The target was a DUF333 domain-containing protein from Halobacteriovorax.

Target sequence: MFKMIILSTFTIFFTFDLFAKDFQIMKIYEKDKFKEVKIYKEGSGKNTVFMNDTCKKSKDCLKRRVKQKKARGLAGHPGSKACKAIGNSEYKILKMENGNQIGFCRFSDGSMISAWSLLRD

Starting binder sequence: SIEDEIANADLPELIKLVIEFAKEYYPDYSDEEIEELIEEYIINYGANSNLEILAYVLYELDD

Predicted structure:
């Protein structure tokens, strides 16, 4: 007499595809309230880029660059200046959960990229 | 990650970690040169974001 015990030892690792997120939530303060923005991080080290969904899906967003003469002292924030110089954009500060603030350039199509990325070769 | 350590560091540790990180990419700069950039950022823009300080240093050291 044999009883088959179906031992589902599928420690079903696939449940974890659902936990492997490749984004973080940052907050933007606008119109007297905080809004959540999904931000992706790409690259590493000095080449790290932060971007939103719209930018990630865009063919052009990650290629946007501004040629800007370096200046020290009271020359103004380089990322803010780059964002203003490229046009059709707004410079926005987003806040990470750890409290760090990252300057973003938000374009009229809603795409957002970390403003320092505009200055990268 | 080193970026996470930097993000959460107090000022003495931030200075040390930013110097260490920057020298991996730009080894010809002195500790004092890098520290001057950190100080300049804080004087001009405040110390509200360790990651923005890091980005500034890397931008200024890059040729």
């Amino acid at each position: 007499m044999f009883k088959m015990i179906i031992l589902s030892t599928f420690t079903i690792f696939f449940t974890f595809d659902l936990f492997a997120k490749d984004f973080q939530i940052m907050k933007i303060y606008e119109k007297d309230k905080f809004k959540e923005v999904k931000i992706y991080k790409e690259g590493s080290g000095k080449n790290t880029v932060f971007m939103n969904d719209t930018c990630k899906k865009s063919k052009d967003c990650l290629k946007r660059r501004v040629k800007q003469k370096k200046a020290r002292g009271l020359a103004g924030h380089p990322g803010s200046k780059a964002c203003k110089a490229i046009g059709n954009s707004e410079y926005k500060i987003l806040k990470m959960e750890n409290g760090n603030q990252i300057g973003f350039c938000r374009f009229s199509d809603g795409s957002m990229i970390s403003a320092w990325s505009l200055l990268r070769d | 990650s080193i970026e996470d350590e930097i993000a959460n560091a107090d000022l003495p540790e931030l200075i040390k970690l930013v110097i260490e990180f920057a020298k991996e990419y730009y080894p010809d700069y002195s500790d004092e040169e890098i520290e001057e950039l950190i100080e300049e950022y804080i004087i001009n823009y405040g110390a509200n974001s360790n990651l923005e300080i890091l980005a500034y240093v890397l931008y200024e050291l890059d040729d």

All structures and changes in binding were computed predictions, not measurements.

Under the binder edits I2→L + N44→D + E60→M, predicted binding was better. In helix 4, E60 had only grazed the target, whereas methionine lay against target K70 and R72, plausibly suiting their aliphatic stems. In helix 3, D44 gave up a hydrogen bond to the target's G73 backbone, and position 2 made no lasting contact either way. No edit could be credited alone, and all three entered the running best.

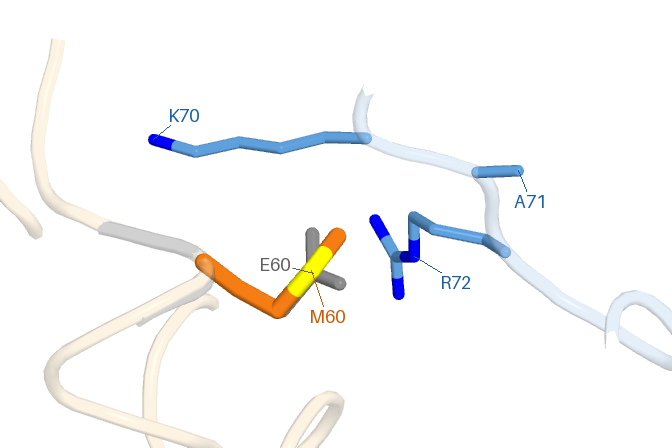
E60→M beside target K70, A71 and R72, with the old side chain gray, the new one orange and target residues blue. In every panel, a dashed line is a polar contact in that particular model; the text goes by what most predictions agree on, which may be fewer bonds.

Variant E40→Q + N48→L + E52→M behaved in the model as a severely compromised binder, with no reliable placement. Binder E40 had formed a salt bridge with target R72, and E52 in helix 4 had hydrogen-bonded to target H77, W116 and the G103 backbone. Loop residue N48 had made little contact. Removing both carboxylates may have been costly.

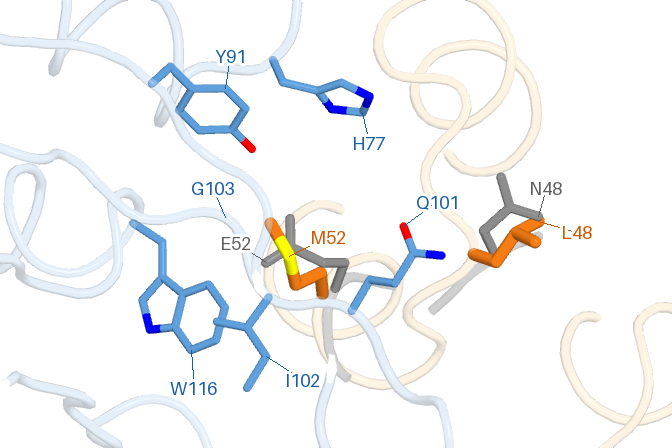
E52→M and N48→L with target H77, Q101, I102, G103 and W116.

The A55→F variant was predicted to bind better and became the running best. This helix 4 alanine had touched only target W116, while phenylalanine also reached target T48 and F50. The ring probably filled a partly aromatic surface, outweighing a lost hydrogen bond from binder Y25 to the target's K46 backbone.

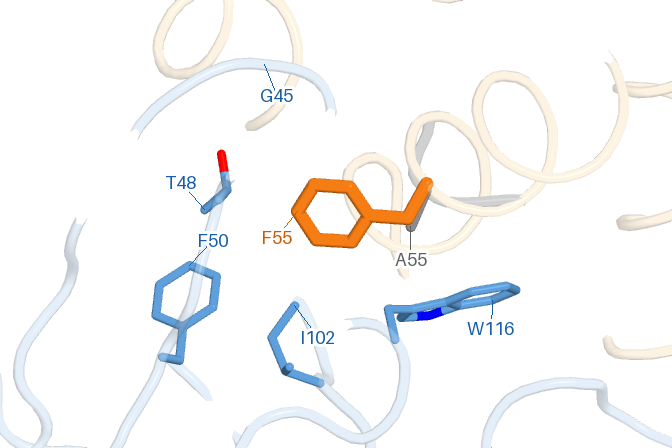
A55→F with target T48, F50 and W116.

According to the model, E3→D + L37→I + N50→D likely diminished binding greatly. In helix 1, E3 had by now formed a salt bridge with target K41 and hydrogen bonds to G45 and T48, none of which the shorter aspartate kept. Binder I37 largely withdrew from target R72, while D50 retained a backbone hydrogen bond to target N100.

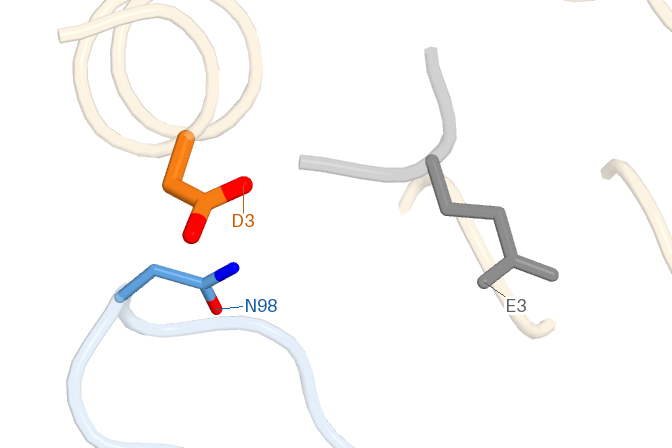
E3→D near target N98, with the old binder laid onto the new pose.

Set against the running best, E3→L + E52→D was predicted to outperform it, and both edits were kept. Binder L3 traded its polar bonds for packing against target T48, while D4 took over the bridge to target K41, and A7 and N8 hydrogen-bonded to target N98. Binder D52 lost the bonds to target H77 and W116 but still met I102 and the G103 backbone. The new helix 1 contacts may have compensated for these losses and for others at target N100.

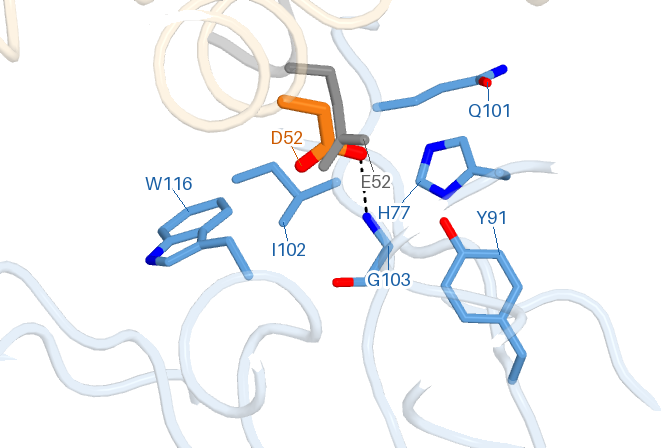
E52→D with target H77, I102, G103 and W116.

Under F55→Q, modelled binding was far worse. Phenylalanine had lain against target K46 and W116, and glutamine kept only W116. Binder E36, L37 and E40 also lost interactions with target R72. This single edit suggested that a flexible polar side chain was a poor substitute for the ring.

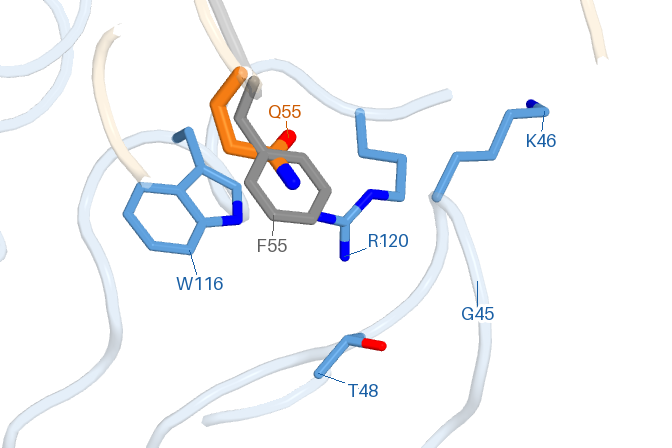
F55→Q with target G45, K46, T48 and W116.

Variant D44→H + F55→P was modelled as a much weaker binder. Histidine abandoned the contact D44 had made with target L74, and proline touched W116 but not K46. Besides removing the ring, proline may have strained helix 4, since it lacks a backbone amide hydrogen.

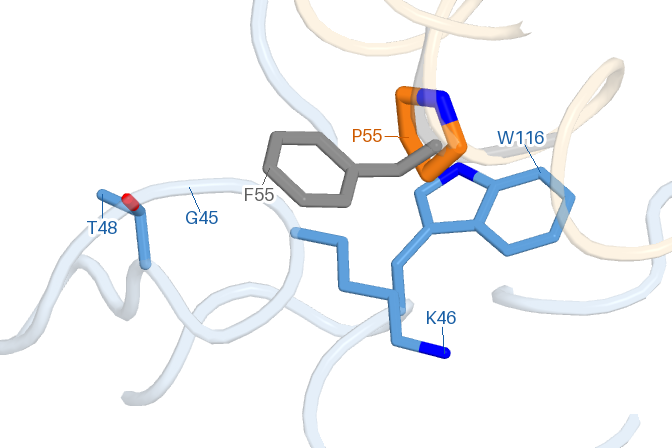
F55→P with target G45, K46, T48 and W116.

The E40→I + Y45→N variant was predicted to bind about as well and was not kept. These helix 3 edits removed the salt bridge to target R72 and the tyrosine's packing and hydrogen bonds at target G76 and H77. Binder I40 instead met target G73, I43 met L74, and D44 bonded to the A75 and G76 backbone, perhaps offsetting the losses.

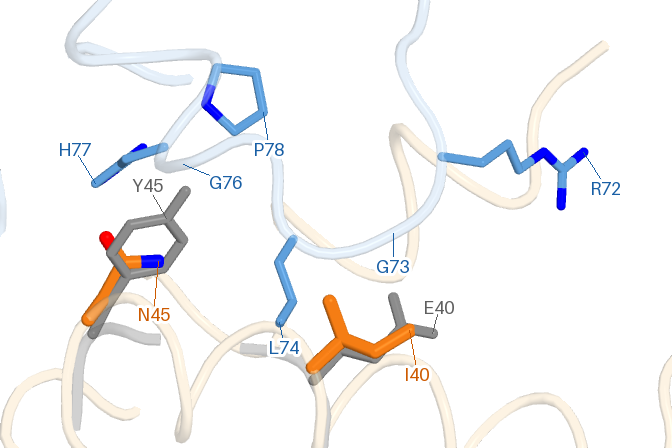
Y45→N and E40→I along the target stretch from R72 to P78.

By the model's account, Y25→T + Y59→K likely weakened binding sharply, leaving no dependable pose. Binder Y25 in helix 2 had covered target G45 and K46, and Y59 in helix 4 had rested on target K70, P78 and L119. Both rings were lost, and the new lysine may also have been repelled by K70.

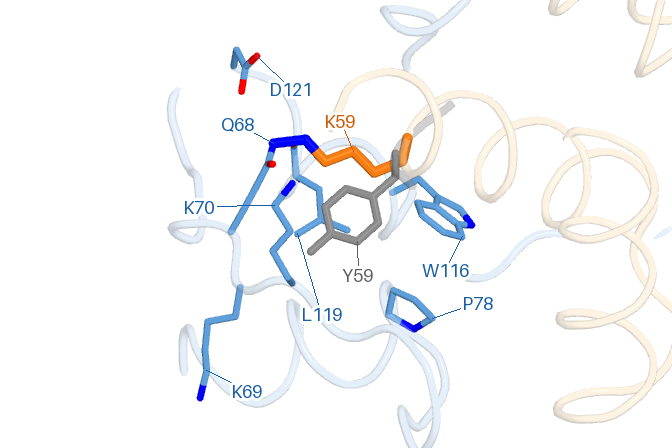
Y59→K with target K70, P78, W116 and L119.

Compared with the running best, N8→Q + L37→K was a predicted match and was not adopted. Binder Q8 preserved the amide hydrogen bond to target N98. Binder K37 left target R72, which exchanged its bridges to E36 and E40 for one to D44. The arginine seemed able to use different acidic partners on helix 3.

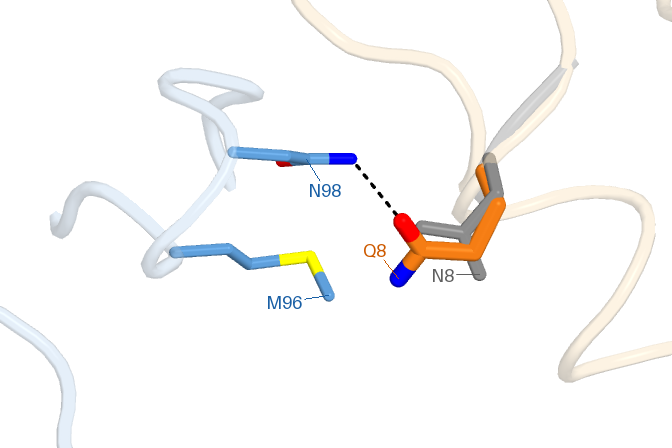
N8→Q with target M96 and N98.

Under L3→V + D4→Y + F55→G, predicted binding fell steeply. Binder V3 lost the contact with target T48, and Y4 replaced the K41 salt bridge with packing against target K41 and F50. Glycine, which has no side chain and tends to destabilize helices, left target K46 and W116. The result was consistent with F55→Q, although the helix 1 edits may have contributed.

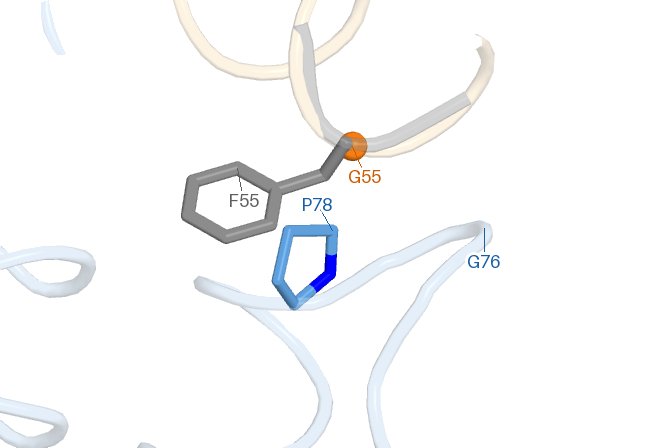
F55→G near target G76 and P78, with the old binder laid onto the new pose.

Variant S49→D behaved in the model as a binder equivalent to the running best and was set aside. The loop serine had only brushed target N100 and Q101. Aspartate added a hydrogen bond to Q101, while binder M60 lost contact with target K70, for no evident net gain.

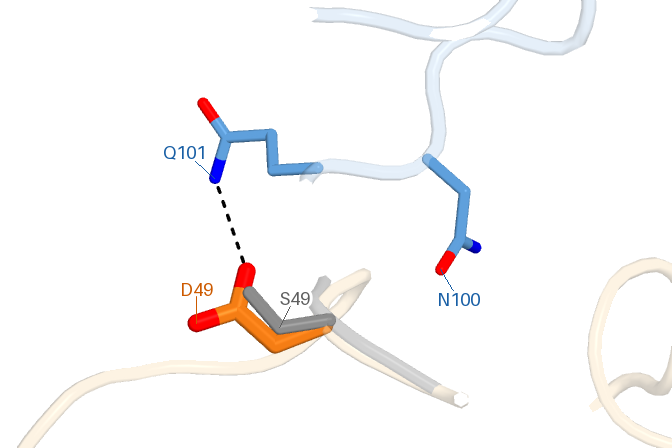
S49→D with target N100 and Q101.

The L37→N + Y56→L + D62→W variant was predicted to bind far worse and could not be placed with confidence. Binder L37 had lain against target R72, and Y56 in helix 4 against P78. Near the binder's C terminus, D62 had made a backbone hydrogen bond to target K70 while sitting close to the like-charged D121. Any relief of that repulsion did not rescue the combination.

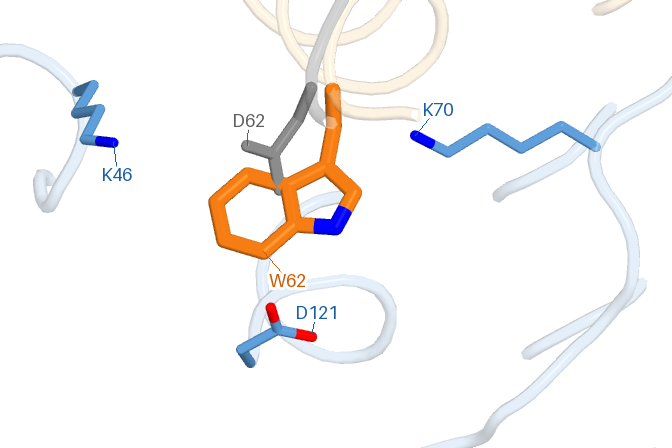
D62→W with target K46, K70 and D121, the variant laid onto the earlier design's pose.

The model indicated that N50→T + F55→I + Y59→W likely reduced binding substantially. Binder T50 kept its hydrogen bonds to target N100 but not its packing there, and W59 kept the tyrosine's contacts and added target W116. Binder I55 lost target K46, and L51 and D52 slipped from W116 and I102, respectively. A branched aliphatic residue may have been unable to replace the flat ring at 55.

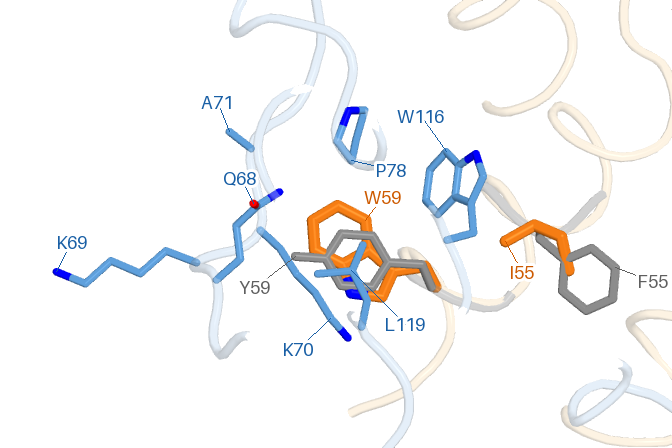
Y59→W and F55→I with target K70, P78, W116 and L119.

Against the running best, Y45→S + N50→Q + F55→L was predicted to underperform by a wide margin, with no trustworthy pose. The edits removed the rings facing target G76 and H77 and target K46 and W116, and lengthened the side chain bonded to target N100. Because Y45 had been replaced earlier without a net penalty, the helix 4 edits seemed likelier causes.

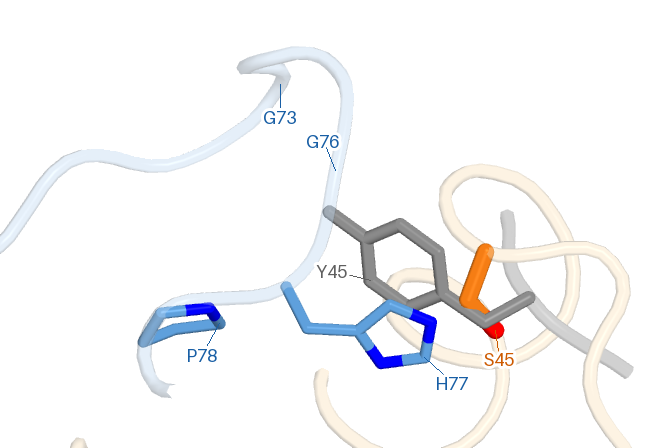
Y45→S with target G73, G76, H77 and P78.

Under D44→T + Y59→E, computed binding was much worse. Binder T44 lost target L74, and E59 kept only target L119, giving up P78 and both the packing and the backbone hydrogen bond at K70. Variants with either charge at 59 had now fared poorly, suggesting a need for nonpolar surface, although neither edit was tested alone.

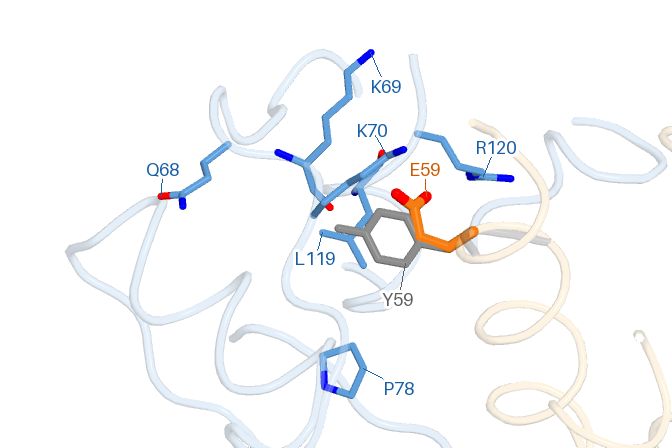
Y59→E with target K70, P78 and L119.

Variant D4→E + E36→A + L51→F was modelled as equivalent to the running best, which stayed unchanged. The salt bridges from binder D4 to target K41 and from E36 to target R72 disappeared. In helix 4, F51 kept the leucine's contacts with target F50 and W116 and added M96 and I102. Broader hydrophobic packing may have balanced the losses, or the bridges may have mattered little.

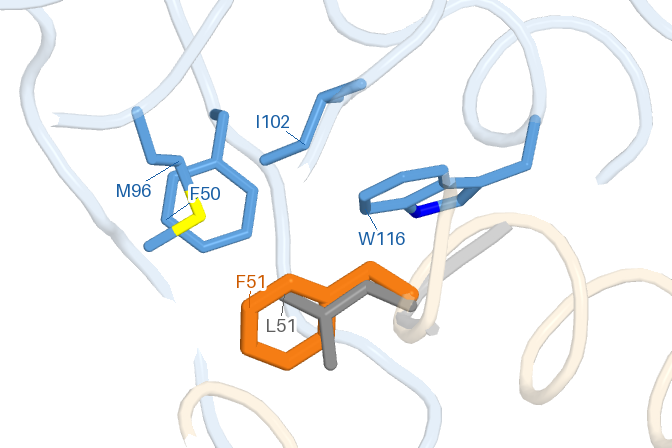
L51→F with target F50, M96, I102 and W116.

The D44→N variant was predicted to bind about as well and was not carried forward. Restoring the original asparagine exchanged packing against target L74 for a hydrogen bond to the G73 backbone. The charge at 44 thus appeared dispensable in this background.

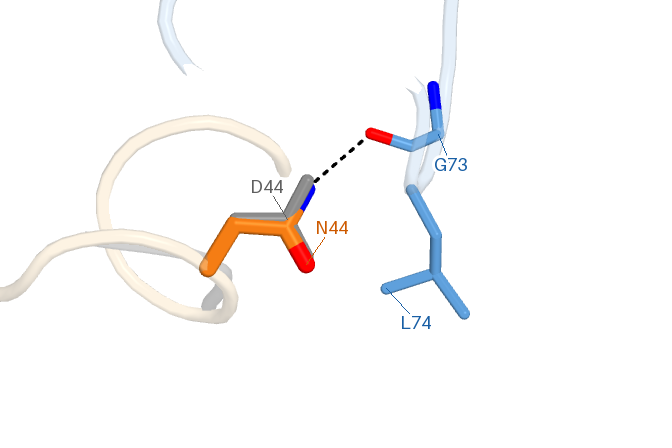
D44→N with target G73 and L74.

In the model, F21→K + Y45→F + L51→F likely diminished binding greatly. In helix 2, lysine lost the phenylalanine's contacts with target G45 and K46, and its charge may have been unwelcome near K46. Binder F45 still lay against target G76 and H77 and reached P78, but lacked the hydrogen bonds, while F51 gained M96 and I102 and lost W116. Since other variants had tolerated edits at 45 and 51, F21→K was the likeliest cause.

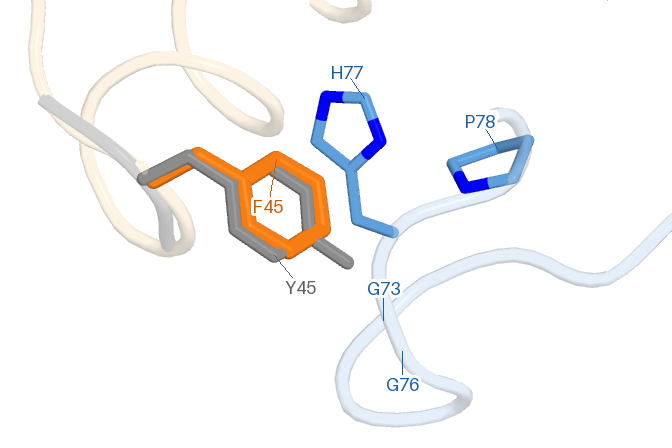
Y45→F with target G73, G76, H77 and P78.

The best design overall carried I2→L + E3→L + N44→D + E52→D + A55→F + E60→M. It had a confidently modelled interface and was predicted to bind far better than the starting design.

Final binder sequence: SLLDEIANADLPELIKLVIEFAKEYYPDYSDEEIEELIEEYIIDYGANSNLDILFYVLYMLDD

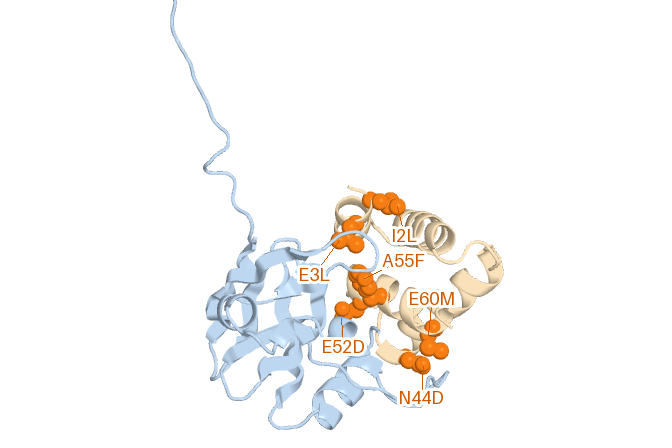
The whole final complex, with the target pale blue, the binder pale orange and side chains that differ from the start as orange spheres.

The predictions favored a binder that laid aromatic and hydrophobic side chains from helix 4 across the target. The clearest preference, supported by single edits, was for phenylalanine at 55 against target K46 and W116. Evidence from combined edits also favored tyrosine at 59 against target K70, P78 and L119, leucine or phenylalanine at 51 against target F50, and aromatic residues at 21 and 25 over target G45 and K46. Binder Y56 at target P78 and M60 at K70 and R72 extended this surface, although their separate contributions were unresolved.

Around it, the favored design used a carboxylate at 52 to meet the target's G103 backbone, asparagine at 50 for target N100 and an amide at 8 for target N98. Helix 3 supplied acidic partners for target R72 and tyrosines at 41 and 45 for H77, but tolerated some rearrangement, and individual salt bridges appeared replaceable. The predictions argued most firmly against replacing the ring at 55 and, less directly, against charged residues at 21 or 59 and the removal of several anchoring side chains at once.